The surface covered by the binder on the gamma subunit of the toluene-4-monooxygenase hydroxylase from Ectopseudomonas mendocina comprised part of a helix, portions of strand and the adjoining loops. It mixed acidic residues and arginines with aliphatic and aromatic side chains.

The target had the sequence: SAFPVHAAFEKDFLVQLVVVDLNDSMDQVAEKVAYHCVNRRVAPREGVMRVRKHRSTELFPRDMTIAESGLNPTEVIDVVFEE

The starting binder, an antibody Fv, had the sequence: VH: EVQLVESGGGLVQPGGSLRLSCAASGFTFSDHSMNWVRQAPGKGLEWVGEIKFKSKKYTTHYAESVKGRFTISRDDSKNSLYLQMNSLKTEDTAVYYCARTREIVYYGYVGNGGFDPWGQGTTVTVSS VL: DIVMTQTPLSLSVTPGQPASISCKSSQSLVDSYGYSRLNWVLQKPGQSPQRLIYEVSKRSSGVPDRFSGSGSGTDFTLKISRVEAEDVGVYYCMQTLQPPTFGQGTKLEIK

Here is the predicted structure of the unmutated complex.
């Protein structure tokens, strides 16, 4: 099921609307968001991408799905590098 | 400081068993695939196996030379990686290193960036 | 398994002179996204291995810029523009396209 989110990728100056799926894990969400940012405005880099609700201090587990997260459609998430 | 420290090496007879440990610190151990690599005396490096992390279902892979005899496991609550070695042979004599897989984020996928860091190694000697 | 072949297996170099190590793979190391999965590992005397270069040409943190990697497909080269005493050790190429395999190692010594 299509699930839109607004995504703020670390070091990107844009917040983008990205369509993900209710069954996507947070790793899959991060990869979909990175598709729009890396090699465009943000260079490839080493690290582990993590997802959080916008400005939250708590990161979602990597294997948690969108459906399990409690996010609502169109909410803002951050994709950040831990490390 | 990111660190890996192996332990549990020693002298064992052919056919015996030994369990190695690798203690991790300075990074989020549960987010990373981990590896064992060995180096026989005076020889080069040989990959032994890997164990992935929780979101990859902790799947394991082994070099053909050890498959069926060695088992890799991990305990994320203890930041520890293990290598259970059974049916040991003299050719298993080596220094054993643990090593962390690095991930590289690319356009549309995540790739393997090799191993960093490596531990200091623990010596296993299989001899009559 | 992908076989990695290094040449030379031993190098003796005067300090300040360049050094070059070749690594050839038995099959292409290019992944399905176009990236070559080739790394260089250095083992200094009495020490554990350390990552030197990943993805053909990217230096690990703290690695001096006198180290450079190049190549593609099946042929790869590590170069040291000016060898220093601290560069002594054994250099291994390593592929991570499949279950990892290493070259035989190249021992670098100072004349």
């Amino acid at each position: 099921s299509a699930f839109p989110v607004h995504a703020a990728f670390e070091k990107d100056f844009l917040v983008q609307l990205v369509v993900v799926d209710l069954n996507d894990s947070m790793d899959q969400v991060a990869e979909k968001v990175a598709y729009h940012c890396v090699n465009r405005r943000v260079a490839p880099r080493e690290g582990v991408m993590r997802v959080r609700k916008h400005r939250s201090t708590e990161l979602f587990p990597r294997d948690m799905t969108i459906a399990e997260s409690g996010l609502n459609p169109t909410e803002v998430i951050d994709v950040v590098f831990e490390e | 400081e990111v660190q890996l420290v192996e332990s549990g090496g020693g002298l064992v007879q052919p056919g015996g068993s030994l369990r190695l440990s690798c203690a991790a610190s300075g990074f989020t151990f549960s987010d990373h695939s981990m590896n064992w690599v060995r180096q026989a005396p005076g020889k080069g490096l040989e990959w032994v196996g890997e164990i992935k992390f929780k979101s990859k279902k902790y799947t394991t892979h082994y070099a053909e030379s050890v498959k069926g005899r060695f088992t890799i496991s991990r305990d994320d609550s203890k930041n520890s990686l293990y290598l259970q070695m059974n049916s040991l042979k003299t050719e298993d004599t080596a220094v054993y290193y643990c090593a962390r897989t690095r991930e590289i984020v690319y356009y549309g996928y995540v790739g393997n960036g090799g191993f960093d860091p490596w531990g200091q190694g623990t010596t296993v000697t299989v001899s009559s | 398994d992908i076989v990695m072949t290094q040449t030379p297996l031993s190098l003796s170099v005067t300090p300040g002179q360049p050094a070059s190590i070749s690594c050839k793979s038995s099959q292409s190391l290019v992944d399905s996204y176009g990236y070559s999965r080739l790394n260089w590992v250095l083992q200094k005397p009495g020490q554990s291995p350390q990552r030197l270069i990943y993805e053909v040409s990217k230096r690990s943190s703290g690695v001096p810029d006198r180290f450079s990697g190049s190549g593609s497909g099946t042929d790869f080269t590590l170069k040291i523009s000016r060898v220093e005493a601290e560069d002594v050790g054994v250099y291994y190429c390593m592929q991570t396209l499949q279950p990892p395999t290493f070259g035989q190692g190249t021992k670098l010594e100072i004349k």

Binder residues carry the prefix HC (heavy chain) or LC (light chain) and are numbered sequentially along each chain, not by an antibody scheme; residues without a prefix belong to the target. At each step, substitutions chosen by a script were made in the best design so far, termed the reference. All structures and effects were predicted by modelling, and none was examined in the laboratory.

The first step combined HC Asp31Tyr/LC Tyr54Asn, and the binder's predicted hold on the target was neither tighter nor looser. The substitutions replaced an acid in CDR-H1 with an aromatic ring and a framework ring with a small amide. Neither design could be placed reliably on the target, so no contacts could be compared, and the starting design remained the reference.

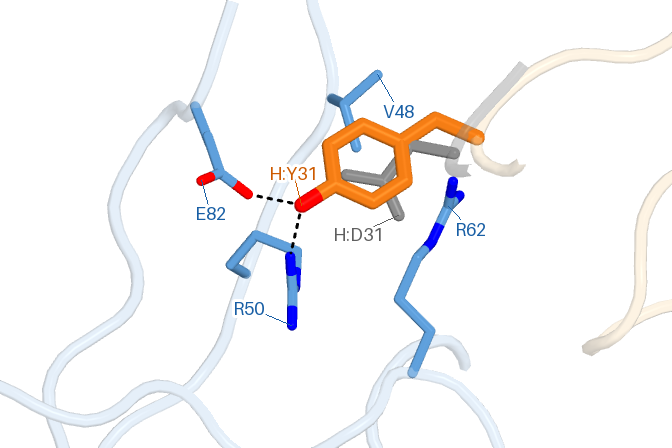
HC Asp31Tyr is shown with the old side chain in gray, the new one in orange and target residues Val48, Arg50, Arg62 and Glu82 in blue. The close-ups each come from a single predicted structure, whose polar contacts are dashed; a bond that most other predictions lack is treated as absent in the text.

The HC Thr28Arg/HC Arg102Tyr variant was predicted to bind less avidly than the reference. It added a positive charge to CDR-H1 and removed one from CDR-H3. The binding geometry remained uncertain, and the loss could not be assigned to either substitution.

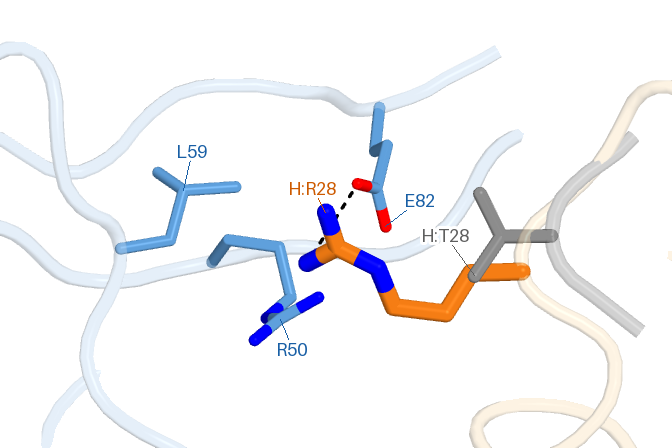
HC Thr28Arg is shown with target residues Arg50, Leu59 and Glu82.

In the third step, HC Arg100Asn left the computed stability of the complex essentially unchanged. A long basic side chain in CDR-H3 became a short neutral one, but no well-defined binding mode emerged, and the substitution was not retained.

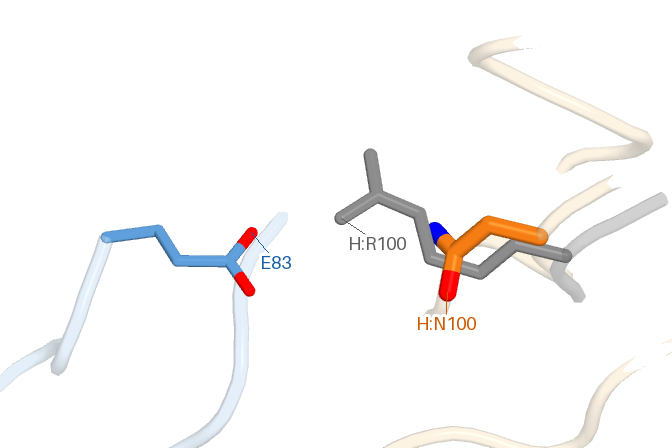
HC Arg100Asn is shown with Glu83 of the target.

With HC Ser55Lys/HC Tyr107Phe, predicted binding came out weaker than for the reference. CDR-H2 gained a long cationic side chain, while a CDR-H3 ring lost its hydroxyl. Without a dependable model of the complex, the cause remained open.

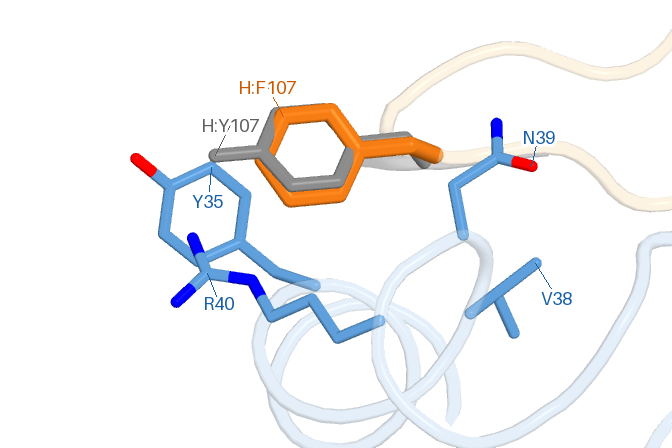
HC Tyr107Phe appears with target residues Tyr35, Val38, Asn39 and Arg40.

Next, HC Val105Trp/LC Tyr54His lowered predicted binding. The pair put a bulky indole into CDR-H3 and a smaller, more polar ring into the LC framework. The orientation of the Fv was again too uncertain to interpret, and the starting design was kept.

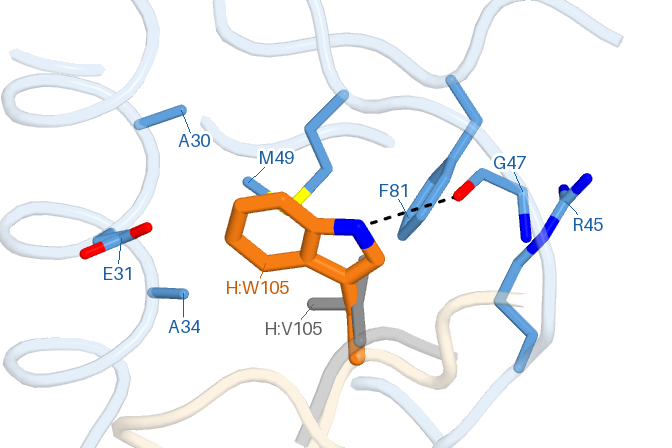
HC Val105Trp appears with target residues including Glu31, Arg45, Met49 and Phe81.

When HC Tyr107Gln was made, the binder's predicted affinity climbed steeply. The Fv, previously without a settled position, now adopted a defined one. The new CDR-H3 glutamine hydrogen-bonded to the backbone of Tyr35 in the target helix and lay against Tyr35 and Val38. A slender, flexible amide plausibly reached this backbone site in a way that a rigid ring could not. The variant became the reference.

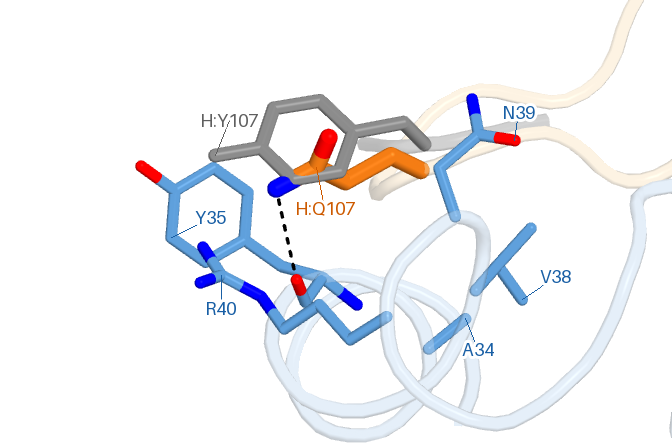
HC Tyr107Gln is shown with target residues Ala34, Tyr35, Val38, Asn39 and Arg40.

The seventh step introduced HC Gly111Ala, which neither tightened nor loosened the modelled hold on the target. Neither residue made a persistent target contact from this CDR-H3 position, which may explain why the added methyl group was tolerated. Elsewhere, HC His32 came to rest against Glu83 and HC Thr28 lost its hydrogen bond to Glu82. The reference was unchanged.

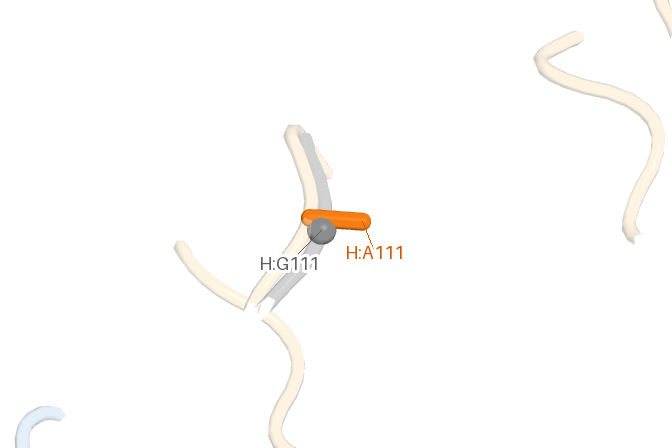
HC Gly111Ala is shown with no target residue near enough to be drawn.

The HC Arg102Tyr variant was expected to bind far less avidly than the reference. The CDR-H3 arginine had lain against Glu46, in a target loop, and formed a salt bridge with it. With tyrosine, the complex could no longer be modelled with confidence. This suggested that the charge pair helped to anchor the Fv, a role that a neutral ring could not fill.

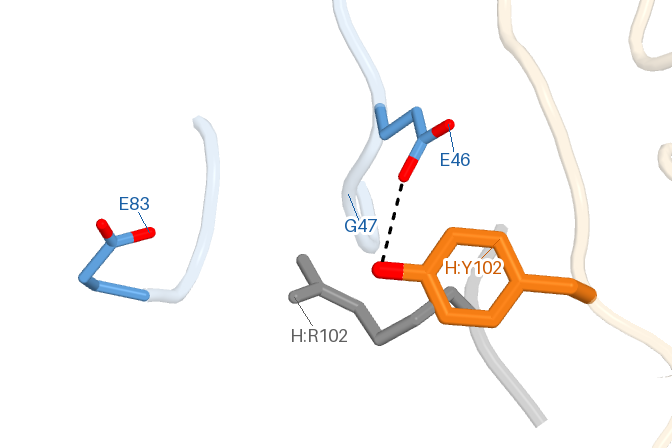
HC Arg102Tyr is shown with target residues Glu46, Gly47 and Glu83.

HC Val110Lys, also in CDR-H3, destabilized the modelled complex. Valine had rested against Glu31 of the target helix; lysine kept that contact and added a salt bridge, but brought its positive charge close to Arg62. That arginine exchanged a salt bridge with HC Glu103 for one with HC Asp31, and HC Ser55 lost its packing against Arg62 and Asp63. Repulsion and rearrangement around Arg62 probably outweighed the new ion pair.

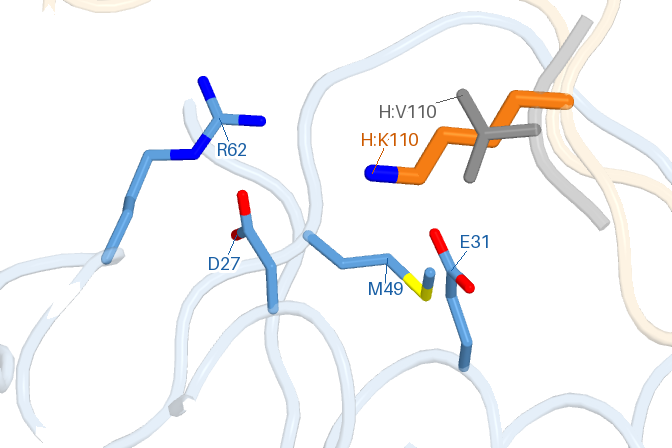
HC Val110Lys appears with target residues Asp27, Glu31, Met49 and Arg62.

With HC Val110Asn, computed binding came out about equal to that of the reference. Asparagine only grazed Glu31 and Met49, so the closer packing of valine appeared dispensable. Arg62 again switched from HC Glu103 to HC Asp31, which implied that this switch alone had not caused the loss seen with lysine. Valine was retained.

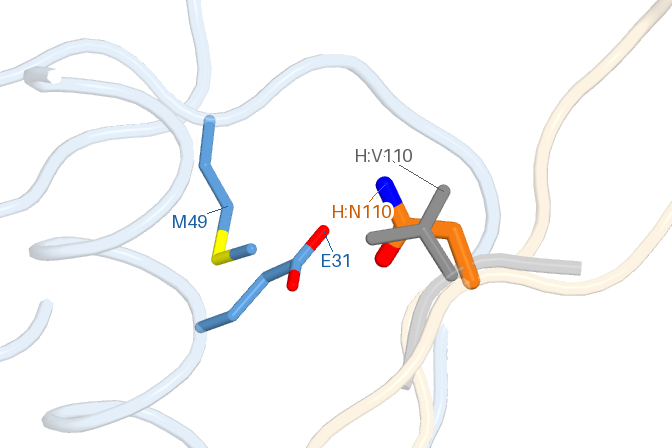
HC Val110Asn appears with target residues Glu31 and Met49.

In the eleventh step, HC Phe53Tyr raised predicted binding. The CDR-H2 phenylalanine had already lain against Arg62, and tyrosine preserved this contact while adding a hydrogen bond to the same residue. HC Asp31 also gained a salt bridge to Arg62. The hydroxyl thus seemed to supply a polar interaction at no cost in packing, and the variant became the reference.

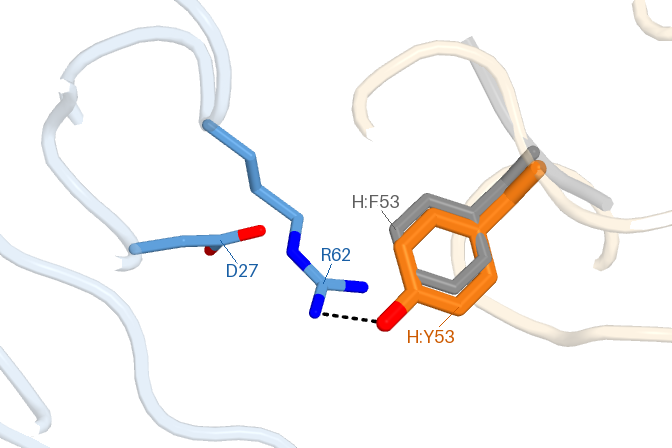
HC Phe53Tyr is shown with target residues Asp27 and Arg62.

When HC Ile104Pro was introduced, predicted affinity fell sharply. The CDR-H3 isoleucine had only brushed Arg45 and Glu46, whereas proline packed against Glu46. In CDR-H1, HC Thr28 and HC Asp31 drew away from Glu82, and HC Thr28 and HC His32 hydrogen-bonded to Glu83. These contacts did not readily explain so large a loss. Proline may have strained a segment in which both neighbouring residues paired with the target backbone.

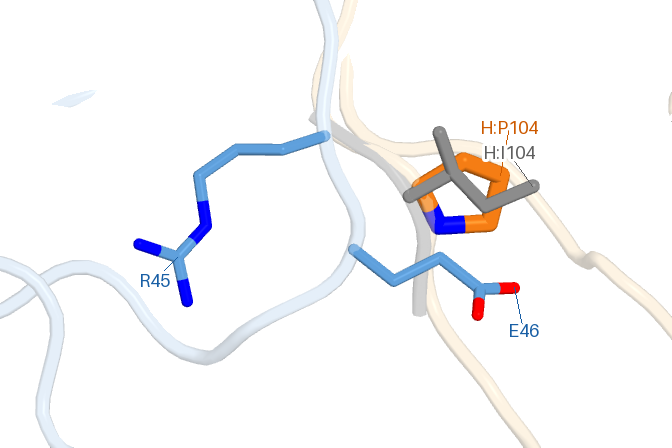
HC Ile104Pro is shown with target residues Arg45 and Glu46.

The next step joined HC Asp31Ser/LC Arg37Lys, and the predicted hold on the target was tighter. The CDR-H1 aspartate had formed salt bridges with Arg50 and Arg62, but sat close to the similarly charged Glu82. Serine gave up those bridges, kept the Val48 contact and the backbone hydrogen bond to Arg62, and hydrogen-bonded to Glu82, while HC Thr28 ceased to do so. LC position 37, in CDR-L1, made no lasting target contact with either side chain. Relief of charge repulsion was therefore a plausible explanation, although neither substitution was tested alone. Both were carried into the new reference.

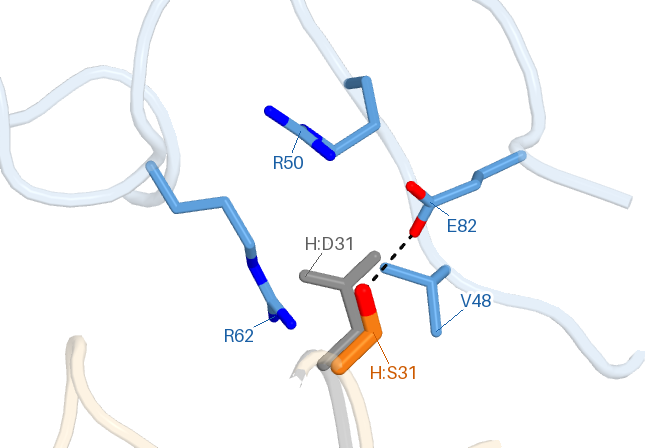
HC Asp31Ser appears with target residues Val48, Arg50, Arg62 and Glu82.

The HC Gly113Lys variant was predicted to bind far less avidly than this reference. The CDR-H3 glycine had made only marginal contact with Glu46, and lysine found no stable partner on the target. HC Ser55 lost its hydrogen bond to Asp27, HC Gln107 its contact with Val38, and LC Tyr54 its contact with Glu46. New packing of HC Thr28 and HC His32 against Glu83, and of HC Ile104 against Glu46, did not compensate. Such dispersed changes suggested that the loop's shape depended on the small size or flexibility of glycine.

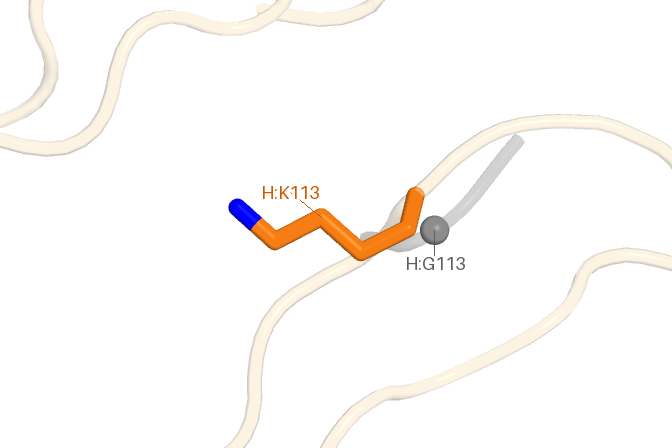
HC Gly113Lys is shown without target residues, none being close enough to draw.

HC Glu103Tyr/HC Gln107Tyr, both in CDR-H3, greatly destabilized the predicted complex. HC Tyr103 kept the main-chain hydrogen bond to Gly47 and added packing against Val48. HC Tyr107 packed against and hydrogen-bonded to Tyr35 and Arg40, but lacked the glutamine's bond to the Tyr35 backbone and its contact with Val38. The bond between HC Ser55 and Asp27 also disappeared. This step alone could not apportion the loss between the substitutions.

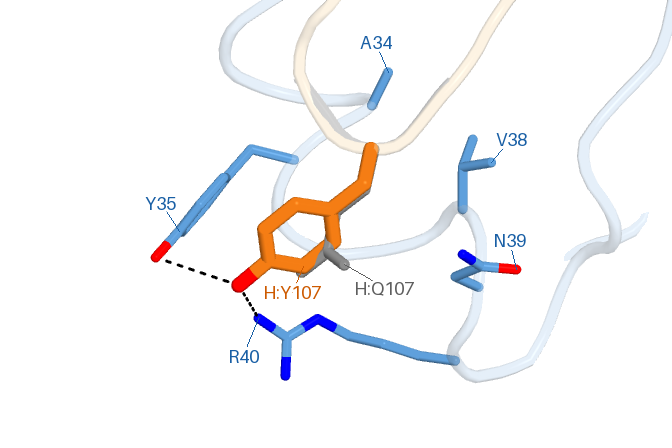
HC Gln107Tyr is shown with target residues Ala34, Tyr35, Val38, Asn39 and Arg40.

With HC Thr28Tyr/HC Ser55Trp, modelled binding came out weaker than for the reference. In CDR-H1, tyrosine lay against Glu82 and Glu83 but lost the backbone hydrogen bond that threonine had made to Glu83. In CDR-H2, tryptophan still met Arg62 and Asp63, but hydrogen-bonded to Asp63 in place of Asp27. HC His32 gained contact with Val48, and HC Gln107 a hydrogen bond to Arg40. The original bonds may have been worth more than the added bulk, though either substitution could have been responsible.

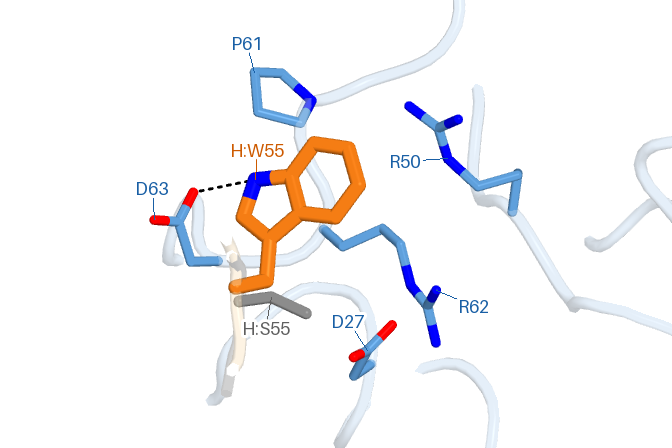
HC Ser55Trp appears with target residues Asp27, Arg50, Pro61, Arg62 and Asp63.

In the seventeenth step, HC Tyr53Glu lowered computed binding. The ring's packing and hydrogen bond with Arg62 gave way to a salt bridge, which placed the new carboxylate near Asp27. HC Ser55 lost its bond to Asp27, HC Lys56 paired with that aspartate while approaching the positive Arg62, and HC His32 met Val48. With opposite charges adjacent on the target, a neutral polar ring apparently fitted better than an acid attracted by one and repelled by the other.

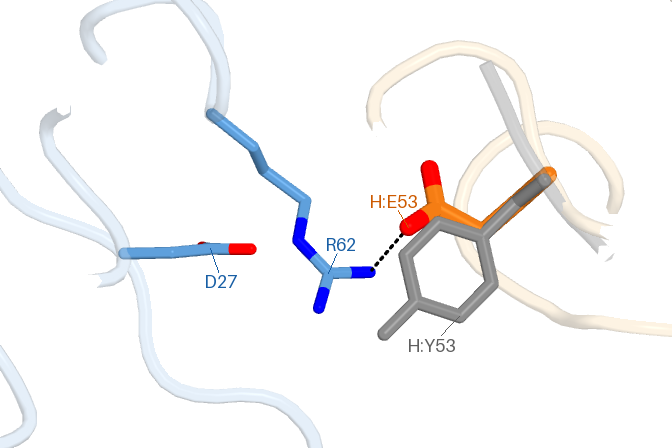
HC Tyr53Glu is shown with target residues Asp27 and Arg62.

When HC Arg102His was made, predicted affinity dropped. Histidine stayed against Glu46 but offered a hydrogen bond in place of the salt bridge. The loss occurred even though HC Lys54 gained packing and a salt bridge with Asp63, and HC Gln107 reached Asn39. Since histidine is shorter and largely neutral, this result, like that for tyrosine, pointed to a need for the charge and reach of arginine.

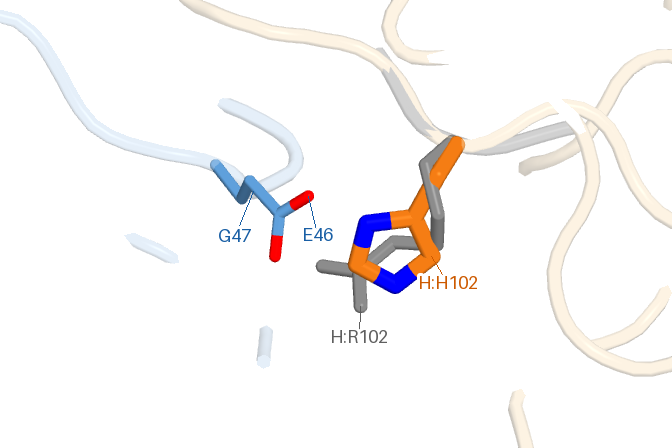
HC Arg102His is shown with target residues Glu46 and Gly47.

HC Gln107Tyr was then made alone, and the predicted hold on the target was much looser. Tyrosine again engaged Tyr35 and Arg40 at the expense of the Tyr35 backbone bond and the Val38 contact. A hydrogen bond from HC Thr28 to Glu82, with new packing of HC His32 against Glu83 and HC Lys54 against Asp63, did not offset this. The reversion was thus sufficient for a large loss without HC Glu103Tyr, supporting the inference that this site favored the glutamine's access to the backbone. The reference was kept.

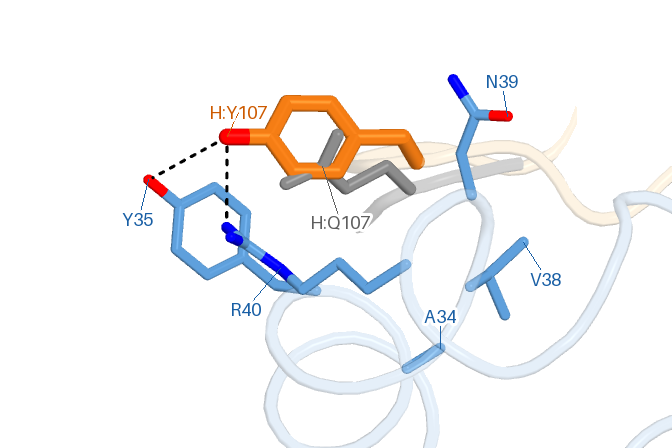
HC Gln107Tyr appears with target residues including Tyr35, Val38 and Arg40.

The best design overall was the reference established in the thirteenth step, HC Asp31Ser/HC Phe53Tyr/HC Tyr107Gln/LC Arg37Lys. It was predicted to bind far more strongly than the starting Fv, through a confidently modelled interface.

Its sequence was: VH: EVQLVESGGGLVQPGGSLRLSCAASGFTFSSHSMNWVRQAPGKGLEWVGEIKYKSKKYTTHYAESVKGRFTISRDDSKNSLYLQMNSLKTEDTAVYYCARTREIVYQGYVGNGGFDPWGQGTTVTVSS VL: DIVMTQTPLSLSVTPGQPASISCKSSQSLVDSYGYSKLNWVLQKPGQSPQRLIYEVSKRSSGVPDRFSGSGSGTDFTLKISRVEAEDVGVYYCMQTLQPPTFGQGTKLEIK

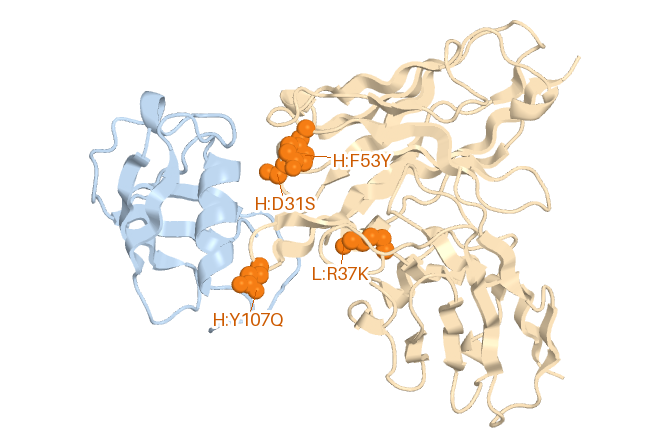
The final complex is shown with the target in pale blue, the binder in pale orange and the side chains that differ from the start as orange spheres.

Taken together, the predictions favored an interface led by CDR-H3. The clearest preferences were for glutamine at HC 107, reaching the Tyr35 backbone, and arginine at HC 102, paired with Glu46. The framework also engaged that glutamate, through a salt bridge from LC Arg51 and packing by LC Tyr54. HC Glu103 and HC Val105 made main-chain hydrogen bonds with Gly47 and Arg45, respectively, while HC Val105 covered Met49 and Phe81 and HC Tyr106 lay against Pro44. Where the target's acids and arginines adjoined, neutral side chains were favored: tyrosine at HC 53, and valine or asparagine at HC 110. Small hydroxyl-bearing residues at HC 28, 31 and 55 completed the interface, although the evidence for them came only from paired substitutions.

The predictions disfavored aromatic rings at HC 102 and 107, proline at HC 104, and lysine in place of the glycine at HC 113. They also argued against charges at HC 53 and 110 that gained a salt bridge with one target residue while approaching a like charge on its neighbour.